Designing a minibinder against a Rhizobiaceae NUDIX protein

A phenylalanine projects from a loop of the target, a NUDIX domain-containing protein from Rhizobiaceae, beside strands bearing methionine, valine and proline. An 81-residue minibinder lays two helices across this surface. All structures and binding outcomes here are computational predictions, made in silico rather than measured.

Target sequence: MKSKKHGRKPDTPQSKHLLQQLARTPDKLSQKAFYNQYGALCFRRKNGGSEIEVLVITSRDSGRWIVPKGWPMRGKEPHEAAATEAWEEAGVRGRVRKMPIGRYTYMKNLEGGEVVPCVVEMFQVEVREIETQFKERGQRILEWVSPDEAARRVGEIELKSLLVNFKPWE

Starting binder: SDFDEEEMIQQALQIIFSSMIELAGDDSEEAKKVIKELIKIAATMQKILDSDDSDEVKEKKFKKVMKKLMKLLEKVRKMLQ

Modelled complex:
């Protein structure tokens, strides 16, 4: 259950290295100004080929297009928290890799009207199953789209970049 | 007008976040104060984006807060030299 208000709270080889470097320092960012969150880039392969689809969902607060994400979870590593959010928000079960794919920053509205900066550390989740019963069923619009379409829909510039440049690790 | 409030606000937020990251290595009280001011500006920008105001009102509010941001960014530039 979510009751606490504070947190901290991700295409060229150079861009990939920078994103990887930034993903390796989330604790420093949270200590300086940002609340931390963990997010999932859920993907699946289309028609057995090399094409992929990624999951976008609507925010319950604003209706804007986002990816599954949430606060740190006690007893879970960051990638485990990201995988848990993928299930809670979208029913996705899959293989999550421990190495983050990057991060993005955004401003989050808290209850009570405060607006705070958050950094979302992003982890890829390769879909193995989509469950029909899950915590937030019916609360969000869920869509599987190309990475380019996902990038057009989301608002955050860094998240657009992560989506456009996403290549699943083998 | 050609004002796209979401695109313009997201670009401003990116500049703010980048400035906060660059200042994070400066432990001075002045840097901490500037980071707090940047957060306040970012919060105002987000509230403009999320408001039900007309495009014309959003543009007017954005221009005012952008003026504050430009002054603060000049201070940031001097601090990072």
């Amino acid at each position: 259950m979510k009751s606490k208000k504070h947190g901290r709270k991700p295409d060229t080889p150079q861009s990939k290295h920078l994103l990887q470097q930034l993903a390796r320092t989330p604790d420093k960012l949270s200590q300086k100004a940002f609340y931390n969150q963990y997010g999932a880039l859920c993907f699946r392969r289309k028609n057995g080929g090399s094409e992929i689809e990624v999951l976008v969902i609507t925010s319950r607060d604003s209706g804007r297009w986002i990816v599954p994400k949430g606060w740190p979870m006690r007893g879970k590593e960051p990638h485990e928290a990201a995988a848990t959010e993928a299930w809670e928000e979208a029913g996705v079960r899959g293989r999550v890799r421990k190495m983050p794919i990057g991060r993005y920053t955004y401003m989050k509205n808290l209850e009570g009207g405060e607006v705070v900066p958050c950094v979302v550390e992003m982890f890829q989740v390769e879909v193995r199953e989509i469950e029909t019963q899950f915590k937030e069923r019916g609360q969000r619009i869920l869509e599987w789209v190309s990475p380019d379409e996902a990038a057009r829909r989301v608002g955050e510039i860094e998240l657009k970049s992560l989506l456009v440049n996403f290549k699943p690790w083998e | 007008s050609d004002f796209d409030e979401e695109e313009m606000i997201q670009q401003a937020l990116q500049i703010i976040f980048s400035s906060m990251i660059e200042l994070a290595g400066d432990d001075s009280e002045e840097a901490k104060k500037v980071i707090k001011e940047l957060i306040k500006i970012a919060a105002t920008m987000q509230k403009i984006l999320d408001s039900d105001d007309s495009d014309e009102v959003k543009e007017k509010k954005f221009k005012k807060v952008m003026k504050k941001l430009m002054k603060l960014l000049e201070k940031v530039r001097k601090m990072l030299q």

Every mutation is in the binder. Each mutant is compared with the template, the best design so far, and its mutations are carried forward only if it ranks higher.

What does p.Phe17Ser/p.Ala24Val/p.Ala43Gly do? The mutant ranks far lower, and the model cannot place it reliably. In the template, Phe17 on helix 1 lies against the target's Phe34, Thr105, Tyr106 and Met107, Ala24 makes a backbone hydrogen bond to target Lys32, and Ala43 on helix 2 touches target Val115. Serine offers little nonpolar surface and glycine can loosen a helix, so both are plausible liabilities.

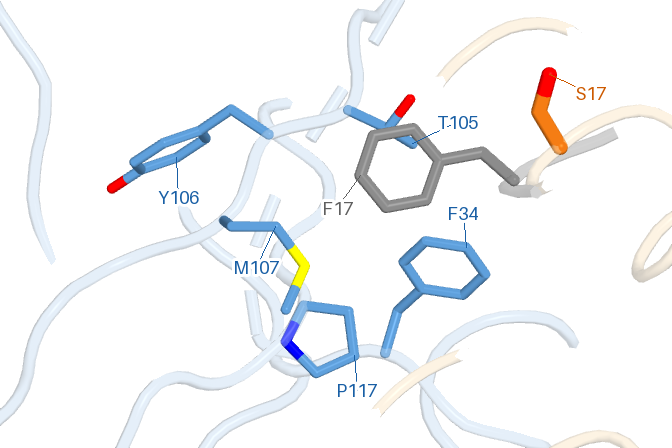
Here p.Phe17Ser is overlaid on the template's pose near target Phe34, Thr105, Tyr106 and Met107, with the old side chain gray, the new one orange and target residues blue. Dashes in these pictures mark polar contacts in a single prediction; the text goes by what most predictions agree on, which may be fewer bonds.

How does p.Phe17Glu/p.Ile21Lys/p.Ala42Gly fare? It is predicted to bind far more weakly, with no dependable pose. Binder Phe17 and Ile21 share the target's Phe34, while Ala42 meets target Met107. A carboxylate may be costly in the largely nonpolar spot held by Phe17, but the three effects cannot be separated.

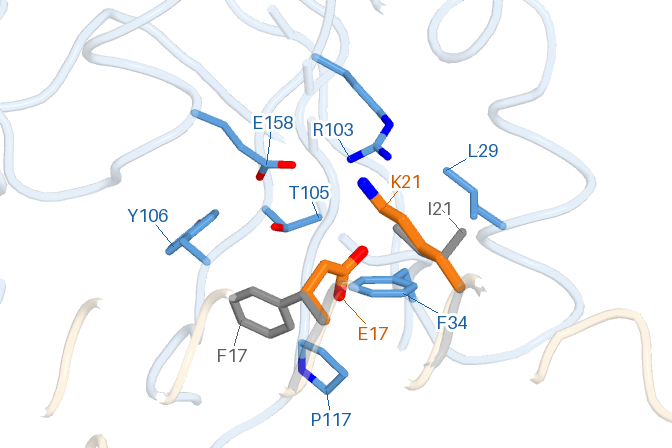
The pair p.Phe17Glu/p.Ile21Lys is superimposed on the template's pose near target Phe34, Thr105 and Glu158.

What follows from p.Ile21Asn/p.Ala43Ser/p.Gln46Leu? The modelled interface deteriorates sharply and the binder shifts. Asn21 still reaches target Phe34, but Ser43 loses steady contact with target Val115, and Leu46 with both Val115 and Met107. Binder Glu6, Met20 and Ala24 also let go of target Arg64, Phe34 and Lys32, respectively. Leucine's greater hydrophobicity does not preserve the helix 2 contacts in this combination.

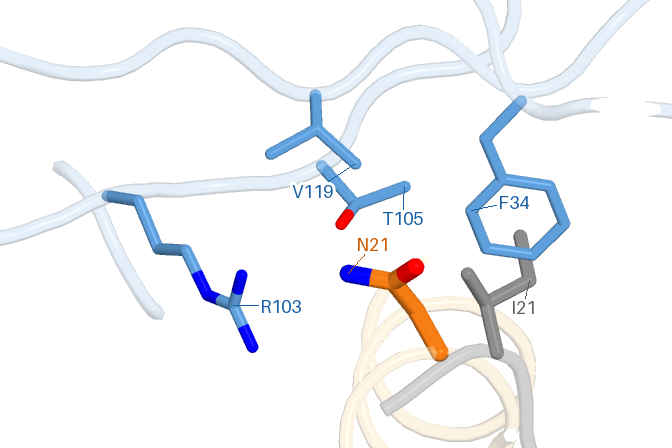
The site of p.Ile21Asn is shown near target Phe34 and Thr105, with the old binder laid onto the new pose.

And p.Phe17Leu/p.Ala24Val? This mutant is far inferior by the score, and its placement is uncertain. Leucine is nonpolar but smaller than the ring that spans four target residues, while valine adds a branched side chain beside target Lys32. The contacts do not reveal why these modest changes cost so much here.

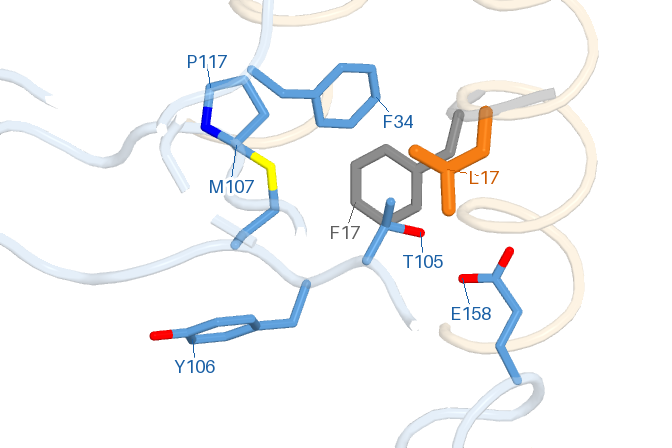
An overlay on the template's pose shows p.Phe17Leu among target Phe34, Thr105, Tyr106 and Met107.

Where does p.Leu13Glu/p.Gln14Thr/p.Ala42Leu rank? Far lower, without a trustworthy pose. The template's Leu13 and Ala42 approach target Met107 from different helices, and Gln14 rests against target Glu158. Charge on one side of the methionine and extra bulk on the other could both disturb the fit, and threonine shortens the reach toward Glu158.

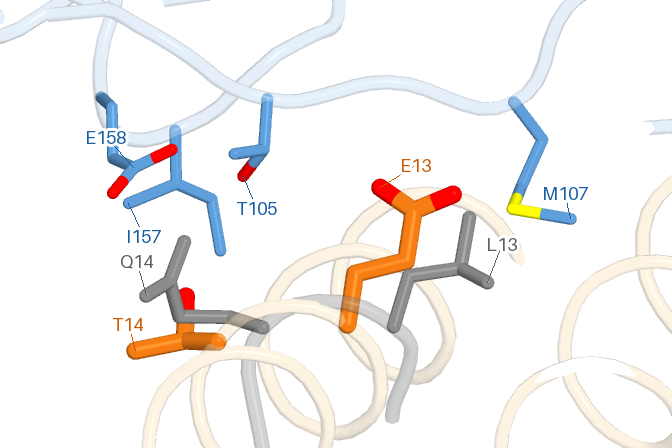
The pair p.Leu13Glu/p.Gln14Thr is laid onto the template's pose beside target Met107 and Glu158.

What happens with p.Gln46Ile/p.Leu49Asn? The mutant is expected to be a much weaker binder, and no clear binding mode emerges. On helix 2, Gln46 lies across target Met107 and Val115, and Leu49 both touches target Arg64 and hydrogen-bonds to it through the backbone. Branched isoleucine may fit less well than flexible glutamine, and asparagine gives up leucine's nonpolar surface.

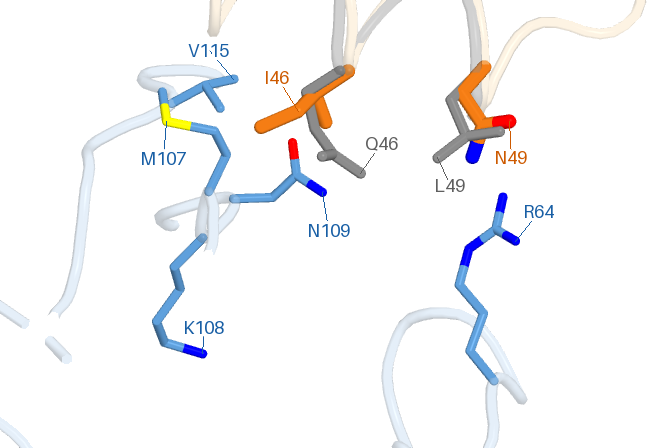
On the template's pose, p.Gln46Ile/p.Leu49Asn is drawn near target Arg64, Met107 and Val115.

How does p.Gln14Arg/p.Asp27Tyr/p.Leu49Tyr compare? It ranks far lower and cannot be positioned with confidence. Arginine might seem a natural partner for the target's Glu158. However, tyrosine cannot keep the salt bridge from the binder's loop residue Asp27 to target Lys32, and the second tyrosine may crowd target Arg64.

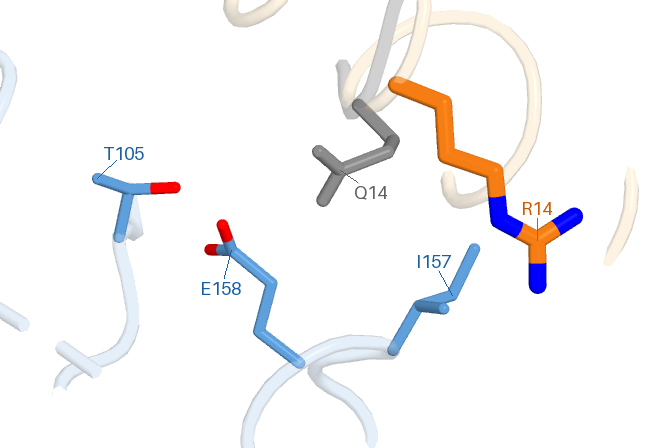
The mutation p.Gln14Arg is overlaid on the template's pose near target Ile157 and Glu158.

What comes of p.Gln10Ala/p.Ala24Arg? Predicted binding is far weaker, and the pose is unresolved. Gln10 on helix 1 covers target Gly155 and Ile157, which alanine would struggle to reach. Arg24 brings a positive charge near target Lys32, where repulsion is possible.

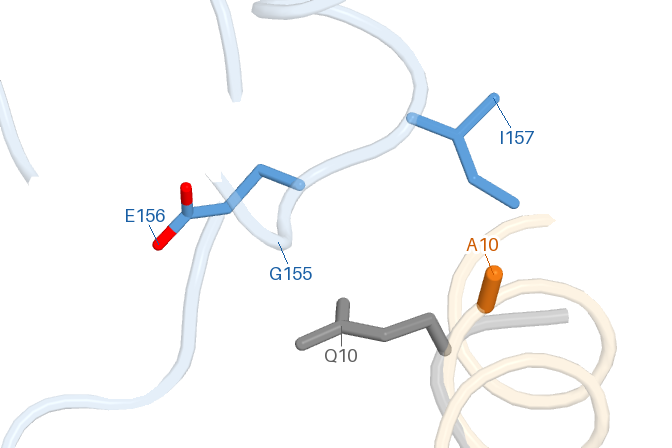
With the mutant laid onto the template's pose, p.Gln10Ala appears beside target Gly155, Glu156 and Ile157.

What about p.Phe17Arg/p.Ile35Val? It is far inferior by the score, with no settled placement. Ile35 on helix 2 only grazes target Ala33. The likelier cause is therefore the charged arginine replacing a ring next to target Phe34, although neither mutation is tested alone.

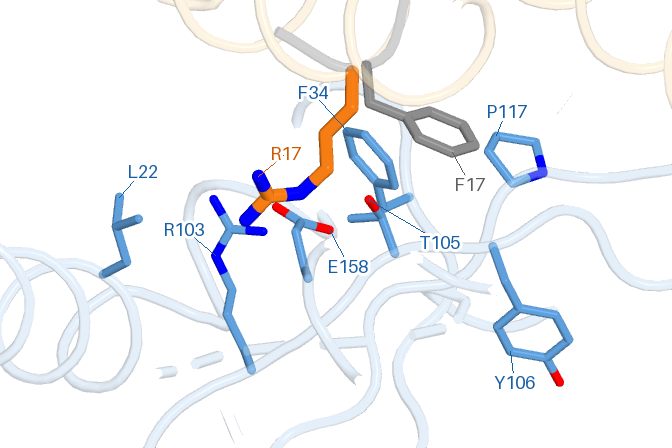
An overlay on the template's pose places p.Phe17Arg near target Phe34, Thr105 and Tyr106.

What is the effect of p.Gln11Met/p.Met20Ile? The modelled interface improves, and this mutant becomes the template. Met11 keeps glutamine's contact with target Ile157 but offers it a more hydrophobic partner. Ile20 stays against target Phe34 while giving up methionine's contact with Pro117. A better nonpolar fit on helix 1 may explain the gain, which could come from either mutation.

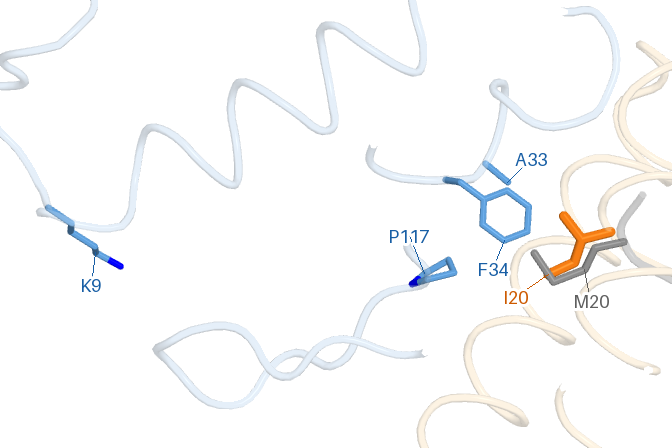
The mutation p.Met20Ile is shown with target Ala33, Phe34 and Pro117.

How does p.Gly25His/p.Asp50Glu perform? It ranks lower than the new template. Loop position 25 has no steady target contact with either residue. On helix 2, Glu50 keeps aspartate's hydrogen bond to target Asn109 but loses the salt bridge to Arg64, suggesting that length matters as well as charge. Binder Ala24 also loses its packing against target Lys32.

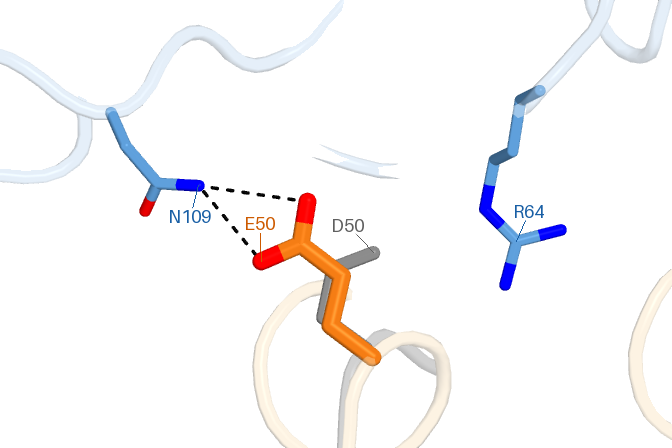
The mutation p.Asp50Glu is drawn with target Arg64 and Asn109.

What does p.Ala43Leu/p.Gln46Met bring? The mutant is expected to be a far weaker binder, and the model finds no reliable pose. Both original residues touch target Val115, and Gln46 also meets Met107. Leucine may be too large where alanine lets helix 2 sit close, and methionine lacks glutamine's polar tip.

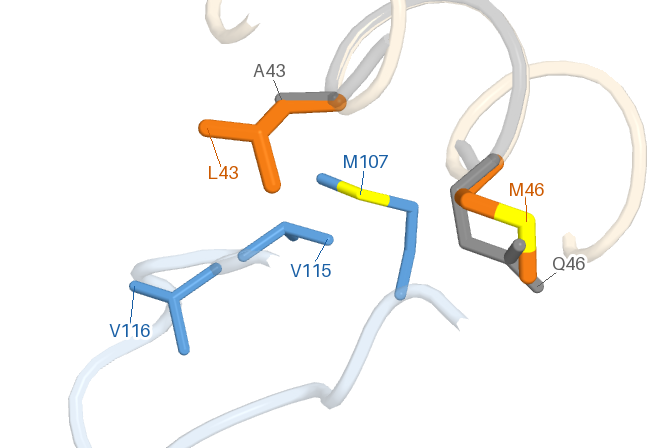
The pair p.Ala43Leu/p.Gln46Met is superimposed on the template's pose by target Met107 and Val115.

And p.Ala42Phe/p.Gln46Trp/p.Asp50Thr? The modelled interface deteriorates greatly, leaving the placement in doubt. Two large rings replace the residues lying against target Met107 and may overfill that space. Threonine also removes the charge with which Asp50 pairs with target Arg64.

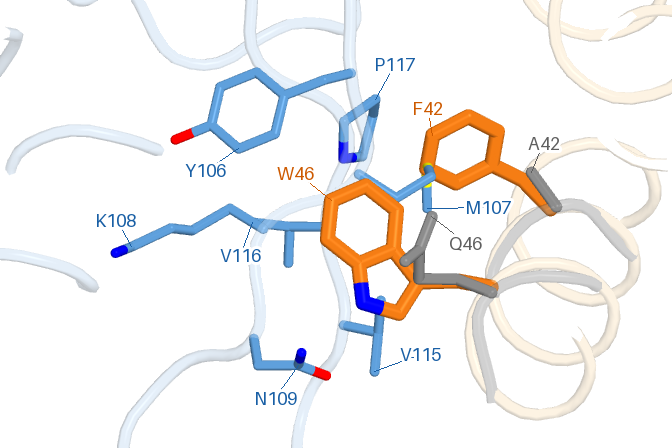
On the template's pose, p.Ala42Phe/p.Gln46Trp is shown near target Met107, Val115 and Pro117.

How does p.Gln10Tyr/p.Asp27Tyr/p.Ile39Thr turn out? It is inferior by the score, and the pose moves. In this template Gln10 touches only target Gly155, whereas Tyr10 adds Glu156 and Ile157. Tyr27 brushes target Ser30 and Gln31 where Asp27 has no steady contact, and Thr39 remains against target Pro117, though more polar than isoleucine. Meanwhile binder Met11 and Ala24 lose their packing with target Ile157 and Lys32, so the new contacts seem to come at the expense of existing ones.

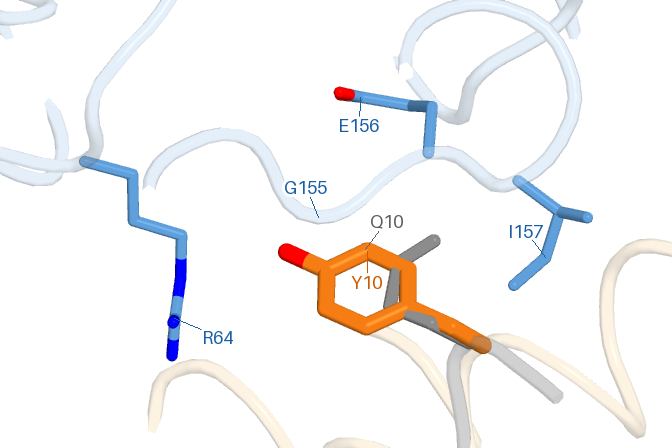
The mutation p.Gln10Tyr is shown beside target Gly155, Glu156 and Ile157.

What results from p.Phe17Leu/p.Ile21Lys/p.Ala24Val? The mutant is predicted to bind more tightly and becomes the template. Leu17 keeps target Phe34, Thr105 and Tyr106 but releases Met107. Lys21 gives up isoleucine's contact with target Leu29, retains Phe34, and gains Thr105 and a salt bridge to Glu158. Val24 rests against target Lys32 without the earlier backbone hydrogen bond.

The same Leu17 and Val24 rank far lower in the earlier mutant that lacks Lys21, Met11 and Ile20, so context matters. Lysine's hydrocarbon stem and charged tip plausibly complement the smaller leucine, but its contribution is not isolated.

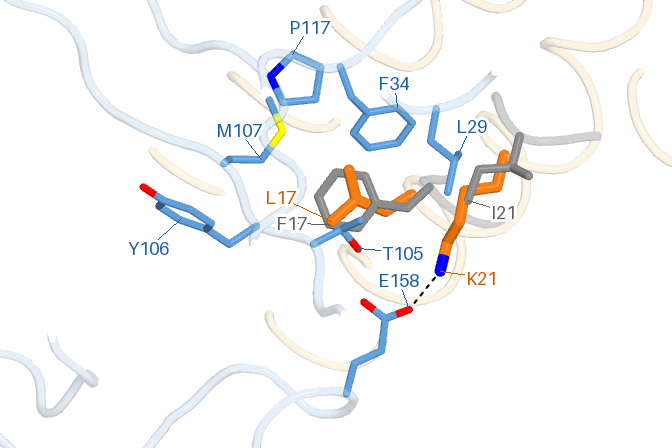
The pair p.Phe17Leu/p.Ile21Lys is drawn with target Phe34, Thr105, Tyr106 and Glu158.

The best design overall carries p.Gln11Met/p.Phe17Leu/p.Met20Ile/p.Ile21Lys/p.Ala24Val. It ranks far higher than the starting binder, and its interface is predicted with confidence.

Final binder: SDFDEEEMIQMALQIILSSIKELVGDDSEEAKKVIKELIKIAATMQKILDSDDSDEVKEKKFKKVMKKLMKLLEKVRKMLQ

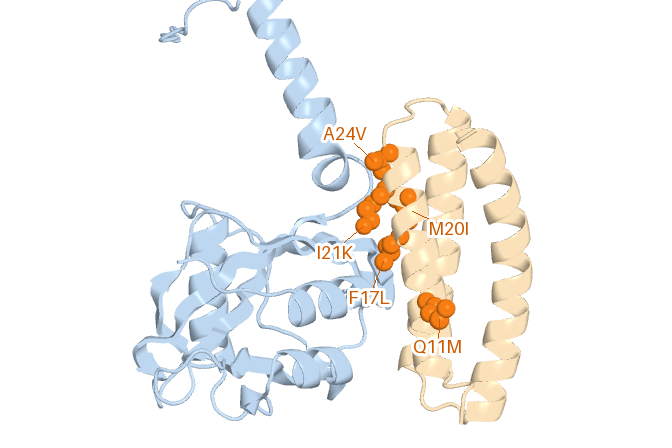
The final complex shows the target in pale blue and the binder in pale orange, with side chains that differ from the start as orange spheres.

On helix 1, the predictions favor nonpolar cover for the target's Phe34 from binder positions 17 and 20, with Leu17 accompanied by a Lys21 that reaches target Glu158. They also favor Met11 against target Ile157, and Val24 and the loop's Asp27 beside target Lys32. On helix 2, they favor keeping Ile39 against target Pro117 and small Ala42 and Ala43, with Gln46, over target Met107 and Val115. Target Arg64 is held by binder Glu6, Leu49 and the short acidic Asp50.

The mutations are tested only in combination, so the cautions are tentative. The predictions argue against polar or charged residues at 17, glycine or bulk at 42 and 43, hydrophobic replacements for Gln46, and changes to Asp50 that break its salt bridge.